The target is a DinB family protein from Gammaproteobacteria.

Target sequence: MISQEYCQKLAVYHSLMNQQLYSACEKLSDNERKEDNKLFFKSIHGTLNHLLFGDIAWLSRFLQKENEIPDIGQELYSDYYDLWQARKEWDQKLLDWSATVEHEWLASDFTFTSKVDQSTRTRPAWLLVSHLFNHGTHHRGQLTTILSQYDIDYGVTDIPFLIVE

Starting nanobody, numbered sequentially along the chain: QVQLQESGGGLVQPGGSLRLSCAASGLISPFDIMSWYRQAPGKERELVATTYIVNPLTQYADSVKGRFTISRDNAKNTVSLQMNSLKPEDTAVYYCNLFSSSSRGAQDYWGQGTQVTVSS

Folding the sequences together gives this model.
Amino acid sequence: MISQEYCQKLAVYHSLMNQQLYSACEKLSDNERKEDNKLFFKSIHGTLNHLLFGDIAWLSRFLQKENEIPDIGQELYSDYYDLWQARKEWDQKLLDWSATVEHEWLASDFTFTSKVDQSTRTRPAWLLVSHLFNHGTHHRGQLTTILSQYDIDYGVTDIPFLIVE
Amino acid sequence: QVQLQESGGGLVQPGGSLRLSCAASGLISPFDIMSWYRQAPGKERELVATTYIVNPLTQYADSVKGRFTISRDNAKNTVSLQMNSLKPEDTAVYYCNLFSSSSRGAQDYWGQGTQVTVSS
């Protein structure tokens, strides 16, 4: 089971990595960000939209606002800087949430409806929070591969170097 | 090649305040991380506070939370540490650090340090 402190530190890491990647991706043209790189979500821009959607979906569930989750498959933002601004706002929402999450809630069961198949599932709350962070790292790894192919620096990614306390 | 120069250290009474400043020169990346560390006599160097260039986040050691505030001026490549409610245990040499972040490796740059003495 993960702790409130884990959630706080990983929310900081999540925000730092997202801003590092958006800063790195800014060095590409809009055409390059939207080019099909054969990623699961095709392009850098598509992957960035999916990352944001995943965070919106999970954090909205945790905040008891599941009715506010956008339809799956919808591109949230076509403009890179609109997408980046939304990324910053949702990263702040995640940070704010992580500061108040309680041990008792993390230890409890959480029921949600899957946007993929509309099924209802129940899982430990701490495991779903772990999934949010793991999902972020998974898709950011896809992006860093493409950035390396463009010879674009995206900074260090290791948690011990980014989270100092 | 980055060079760091600290200033603002000195002698202060318990409960007093000091503001440290660190000017960075050379090529600065948006991925660089700027921190203050301190080292008391006979002790290991320890982290005090961290700030990030591309992100407004800050991190603090537990021993200084609520008393110290790190801030940066990206236009001047300067990081500052406002130290309030100083205690004798804050006595140390304070070092500015720039952690140069690269996908190919990591590199630390250190200033020469500035002495902070909280009188007993």

All structures and binding outcomes described here came from computational prediction, and none was measured.

The first round, F31L + Y52F + N55M + L57W, was predicted to diminish binding. In the starting nanobody, Phe31 of CDR1 lay against the target's Gln20 and Asp153 to Gly155. In CDR2, Tyr52 hydrogen-bonded to the backbone of target Leu162, Asn55 did so to Ser15, and Leu57 sat among Val12, Leu16 and Leu95. The variant could not be placed reliably on the target, so no single substitution could be blamed, and the starting design remained the parent sequence.

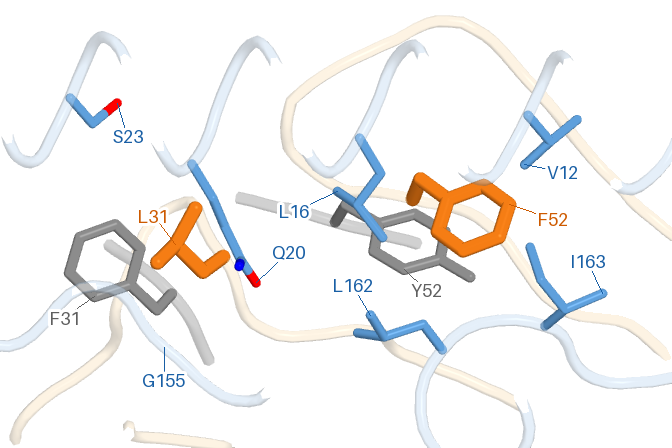
F31L and Y52F near target Leu16, Gln20, Gly155 and Leu162, with old side chains in gray, new ones in orange and the target's residues in blue. In every panel, a dashed line is a polar contact in that particular model; the text follows the consensus of the predictions, so the two can differ.

N55S + L57I + S103H + G105S came next and was expected to enhance affinity greatly, becoming the parent sequence. In CDR3, His103 kept the hydrogen bonds that serine had made to target Asp153 and the contact with Tyr154, while adding packing against Asp153 and a backbone-to-backbone hydrogen bond with Gly155. An imidazole can both hydrogen-bond and offer a flat face, which may suit this loop. Ile57 kept the leucine's hydrophobic partners, Ser55 gave up the bonds to target Ser15, and residue 105 stayed clear of the target. His103 was a plausible contributor, although it was not tested alone.

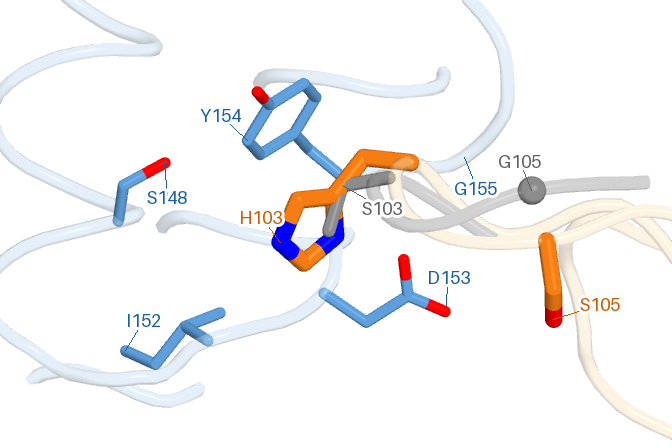
S103H and G105S, with target Asp153, Tyr154 and Gly155.

With F31S + Q59E + F99Y + R104Y, the nanobody was predicted to bind far more weakly, and no trustworthy complex emerged. The substitutions removed the Phe31 ring from a patch that now included target Ser23 and Ala24, added a hydroxyl to the ring that met target Phe161, and eliminated the salt bridge from Arg104 to target Asp151. Glu59 also put an acid where glutamine had grazed target Glu165. Any of these could have hurt.

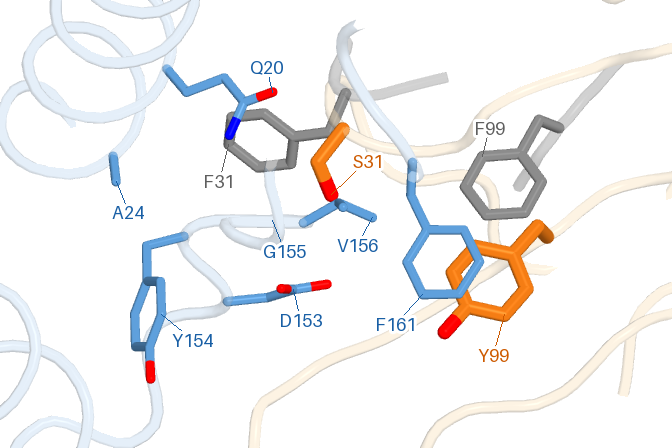
F31S and F99Y, with target Gln20, Asp153, Tyr154 and Phe161.

On its own, Y52N was expected to reduce affinity sharply. The nanobody's Tyr52 had rested on target Leu16 while reaching the backbone of Leu162, and with asparagine there the model found no convincing binding mode. A short polar amide probably could neither span that distance nor cover the leucine.

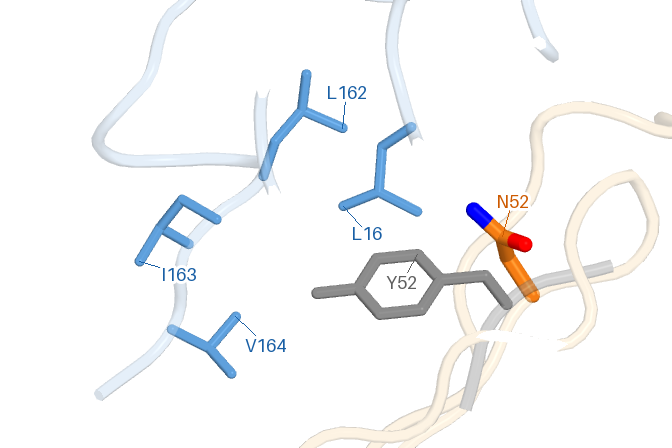
Y52N, with target Leu16 and Leu162.

Round five, Y52F + I53V + S102T + D108E, was predicted to boost binding and was carried forward. Phe52 lacked the tyrosine's hydrogen bond but packed against both Leu16 and Leu162 of the target, suggesting that the ring mattered more than the hydroxyl. The nanobody's Gln59 now hydrogen-bonded to the backbone of Leu162 and Val164 and leaned on Val164, perhaps compensating. Thr102, a methyl larger than serine, made firmer contact with target Asp153, while residues 53 and 108 stayed off the interface. The gain belonged to the set as a whole, and came despite binder Ile33, Ile57 and Ser101 slipping from target Leu162, Leu95 and Val156, respectively.

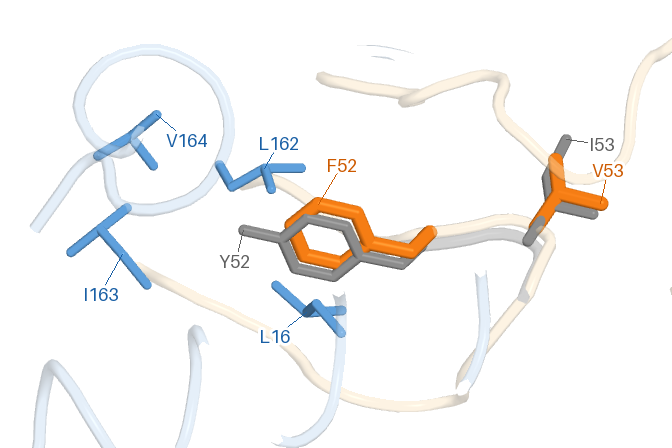
Y52F and I53V, with target Leu16, Leu162 and Val164.

A steep drop in binding was predicted for F31Y + I33T + T50L + Q59K, which had no dependable pose. In the parent sequence, Thr50 and Gln59 both met target Val164. Leucine may have crowded that spot, and lysine cannot both donate and accept hydrogen bonds as the glutamine amide can. The effects of enlarging Phe31 and making the peripheral Ile33 polar could not be separated from these.

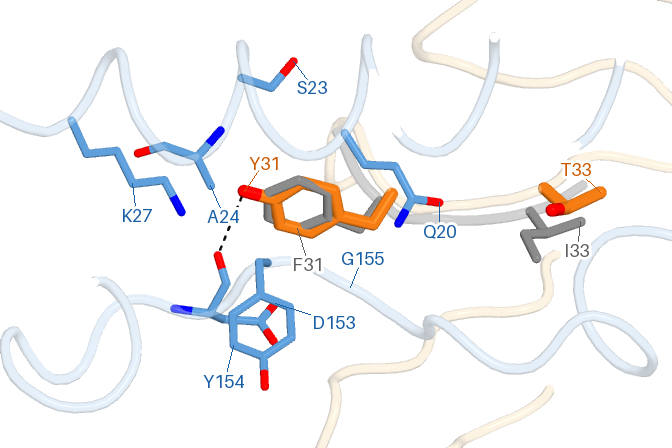
F31Y and I33T, with target Gln20, Ser23, Asp153 and Tyr154.

P30T + F31L + S55N was likewise expected to reduce affinity severely, and its placement was uncertain. The nanobody's Pro30 and Ser55 had only brushed target Ser23 and Leu16, whereas Phe31 had bridged the Gln20 helix and the Asp153 loop. Leucine may have covered that surface poorly, though losing the proline could also have loosened CDR1.

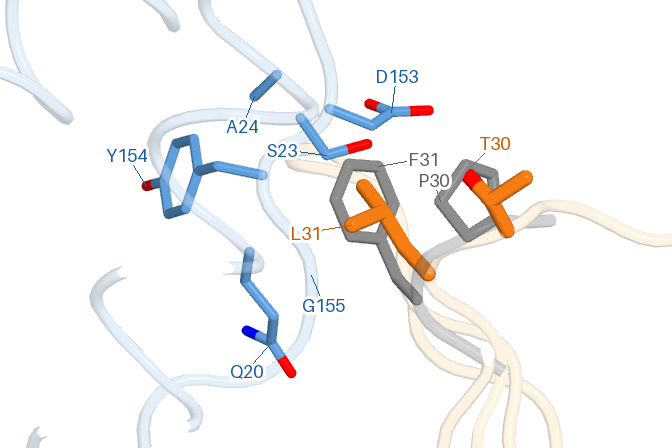
F31L and P30T, with target Gln20, Ser23, Ala24 and Tyr154.

The single substitution A106V left predicted affinity essentially unchanged and was not kept. Neither alanine nor valine at this CDR3 position engaged the target steadily. A backbone hydrogen bond from binder Tyr60 to target Glu165 disappeared at no evident cost.

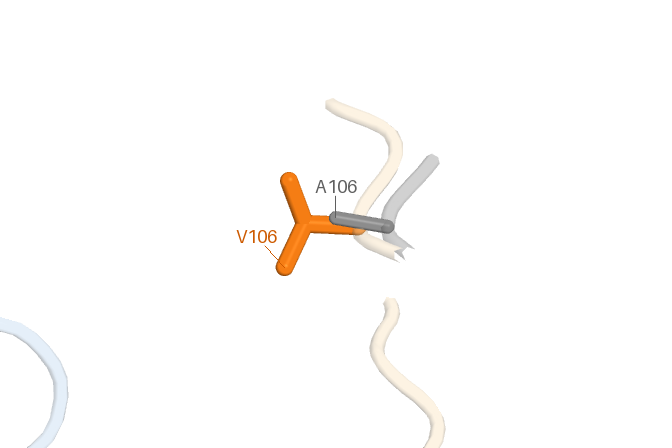
A106V, with no target residue close enough to be drawn.

In round nine, S101T was predicted to bind about as tightly as the parent sequence, which stayed in place. Threonine's methyl turned a glancing approach to target Val156 into real packing. The Tyr60 bond to target Glu165 was again lost, and there was no net benefit.

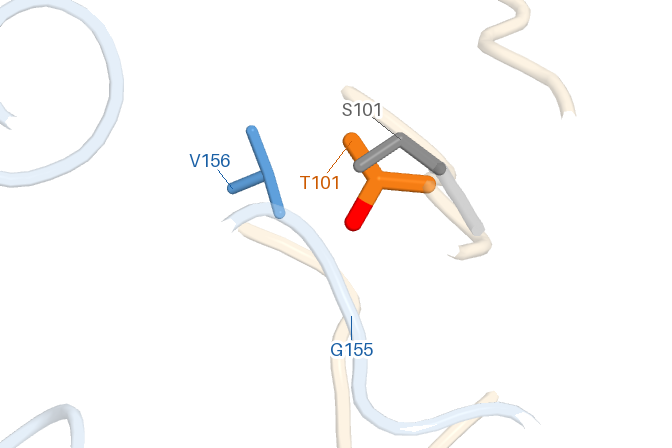
S101T, with target Gly155 and Val156.

F99L + S100R + A106V was expected to enhance affinity and became the new parent sequence. Leu99 gave up the phenylalanine's contact with target Phe161, and Val106 took it over, while Arg100 found no steady partner. Since A106V alone had been neutral, removing the ring at 99 may have let CDR3 settle differently. Consistent with that, binder Ser101 packed on target Val156 and His103 regained its backbone bond to Gly155. The design improved despite losing the Arg104 salt bridge and the Tyr60 bond, and despite framework Asp62 approaching the like-charged target Glu165.

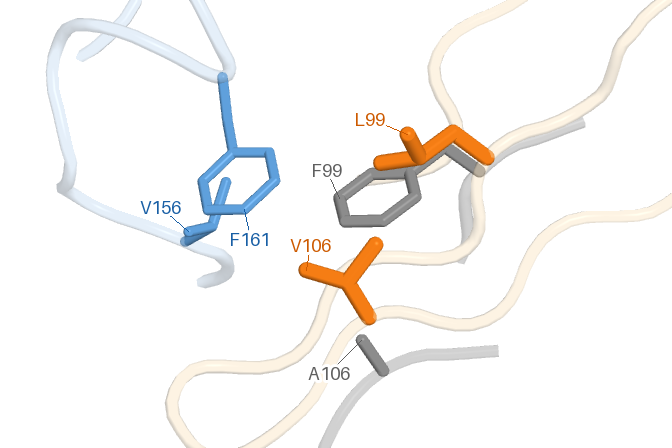
F99L and A106V, with target Val156 and Phe161.

The V54Y + Q59R + S101D + T102D variant was predicted to bind much more weakly and could not be positioned with confidence. It put aspartates where the nanobody had met target Val156 and Asp153, a hydrophobic residue and an acid, neither a natural partner for a carboxylate. It also replaced the Gln59 amide and put a large ring where Val54 had fitted against target Gln19 and Gln20. The individual costs remained unresolved.

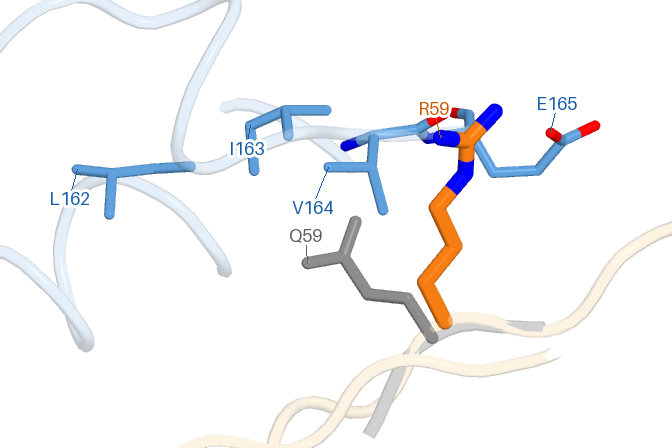
Q59R laid onto the pose of the parent sequence, with target Leu162, Ile163, Val164 and Glu165.

Little change in affinity was expected from F31Y + I33F + S55A + T102G, and it was not adopted. Tyr31 kept most of the phenylalanine's contacts and hydrogen-bonded to the backbone of target Asp153, while Phe33 reached Phe161 and Leu162. Binder Pro30 also met target Ser23, and Ser101 formed a backbone bond with Val156. Against this, Gly102 lost its hold on Asp153, and binder Thr50, Phe52 and Ile57 drew away from target Val164, Leu162 and Val12. Ala55, like serine, made only slight contact. Gains around CDR1 seemed to be offset by losses in CDR2.

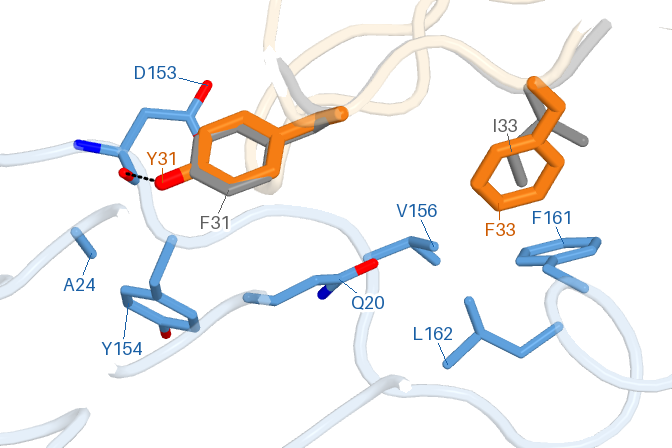
F31Y and I33F, with target Gln20, Asp153, Phe161 and Leu162.

S101T was then tried on the current parent sequence, where it was predicted to boost binding and was retained. Thr101 packed against target Val156, as the serine had, and added a hydrogen bond to its backbone. That bond had been absent in round nine, so the intervening CDR3 substitutions had probably positioned threonine to use both its methyl and its hydroxyl.

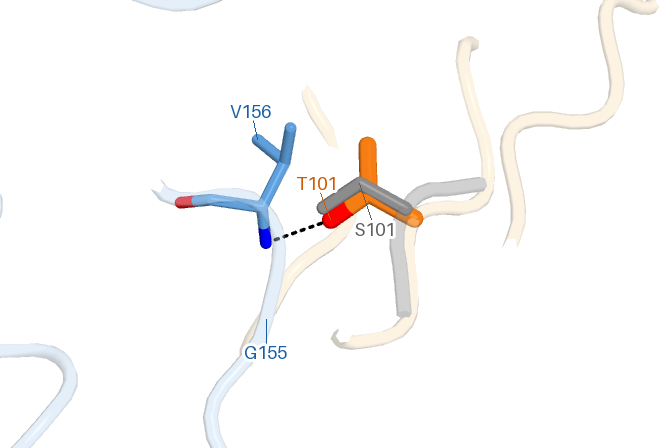
S101T, with target Gly155 and Val156.

S29Y made no appreciable difference to predicted binding and was set aside. This CDR1 position had no lasting contact with the target as either residue, although nearby Phe31 picked up target Ser23.

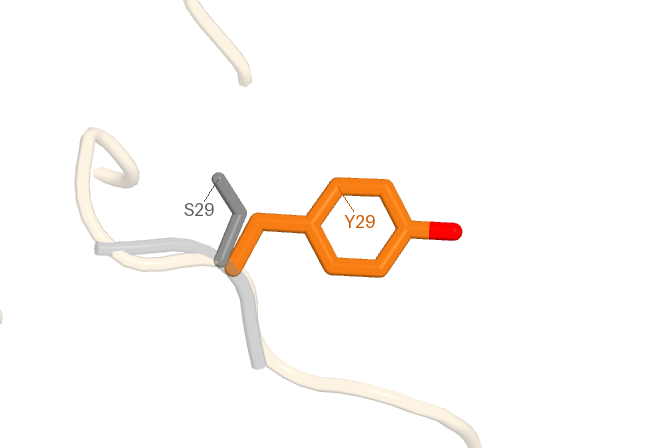
S29Y, with no target residue near enough to be shown.

For I33T + F52S + T102S, a large reduction in affinity was expected. Ser52 only skimmed target Leu16, where phenylalanine had packed on both Leu16 and Leu162. Ser102 loosened the contact with target Asp153, and Thr33 lost the isoleucine's marginal contacts. Binder Ile57 traded target Val12 for Leu95, and Ser55 settled against Gln19, without rescuing the design. Given the Y52N result, the missing ring was the likeliest main cause.

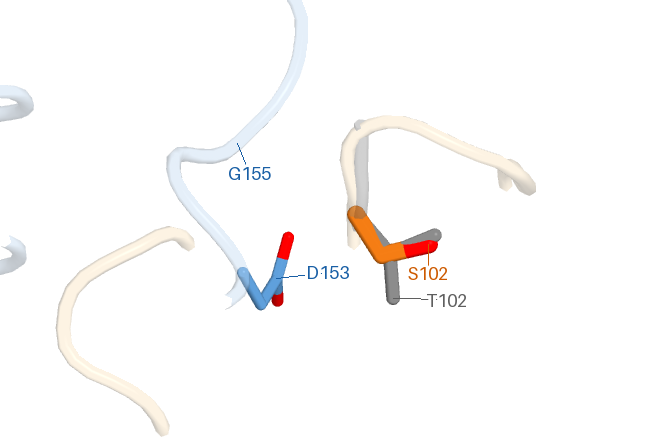
T102S, with target Asp153 and Gly155.

I28L was predicted to leave binding much as it was, and the parent sequence stood. The swap exchanged similar hydrophobic side chains at a CDR1 position where neither engaged the target.

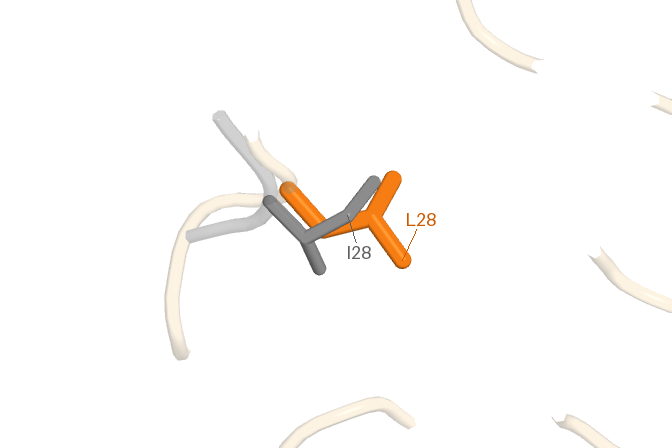
I28L, with no target residue within drawing distance.

Round seventeen, F31Y + F52I + T102F + H103I, was predicted to diminish binding drastically and yielded no credible complex. Tyr31 had been tolerated in round twelve, which pointed toward the other substitutions. Ile52 removed the ring from target Leu16 and Leu162, Phe102 put bulk against Asp153, and Ile103 had no side-chain group able to hydrogen-bond with that aspartate.

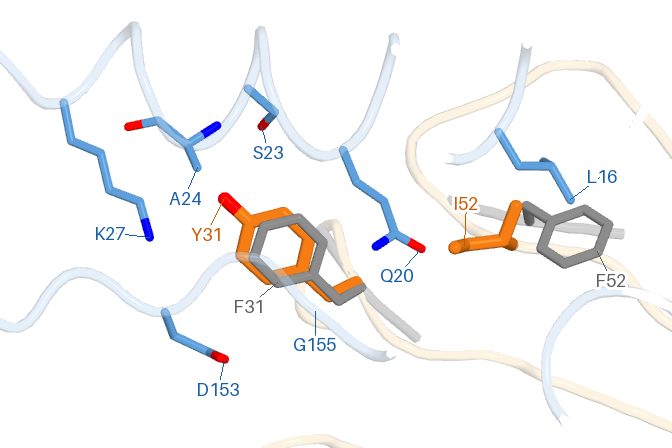
F31Y and F52I, with target Leu16, Gln20, Asp153 and Gly155.

Far weaker binding was also predicted for I33T + S55N + Q59R + T102M, again without a reliable pose. The nanobody's Ile33 and Ser55 had been marginal, whereas Gln59 had bonded to the backbone of target Leu162 and Val164, and Thr102 had rested on Asp153. The longer arginine and methionine may not have fitted those close approaches, though neither was tested alone.

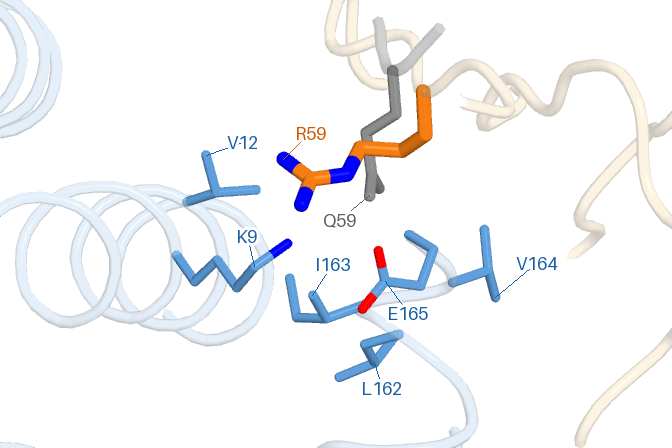
Q59R, with target Val12, Leu162, Val164 and Glu165.

The best design was the one from round thirteen, carrying Y52F + I53V + N55S + L57I + F99L + S100R + S101T + S102T + S103H + G105S + A106V + D108E. It had a confidently modelled interface and was predicted to bind far more tightly than the starting nanobody.

Its sequence: QVQLQESGGGLVQPGGSLRLSCAASGLISPFDIMSWYRQAPGKERELVATTFVVSPITQYADSVKGRFTISRDNAKNTVSLQMNSLKPEDTAVYYCNLLRTTHRSVQEYWGQGTQVTVSS

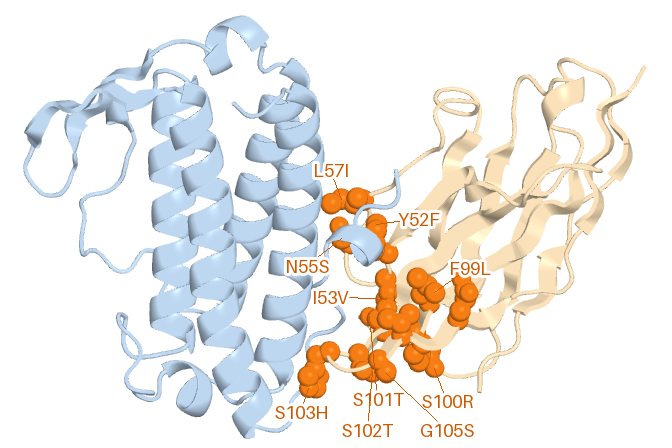
The whole final complex, with the target in pale blue, the nanobody in pale orange and the side chains that differ from the start as orange spheres.

Overall, the predictions favored a binder that covered the target's Val12 to Gln20 helix and followed its C-terminal stretch from Asp153 to Val164. They favored aromatic rings at binder position 31, between Gln20 and the Asp153 loop, and at 52, against Leu16 and Leu162. Compact hydrophobic residues served at 54, 57 and 106, meeting Gln19 and Gln20, Val12 and Leu16, and Phe161, respectively, while Leu47 and Thr50 covered Val164. The preferred polar residues combined packing with hydrogen bonds: Gln59 to the backbone of target Leu162 and Val164, Thr101 to that of Val156, and His103 to Asp153, with Thr102 packed alongside.

The clearest thing to avoid was a small polar residue at binder position 52. Non-aromatic residues at 31, charges at 59, and acidic or bulky residues at 101 or 102 appeared only in designs predicted to bind much more weakly or, in the first round, plainly so, but always alongside other substitutions. Changes at 28 and 29, away from the target, offered no predicted gain, and the value of Thr101 and Val106 appeared to depend on the rest of CDR3.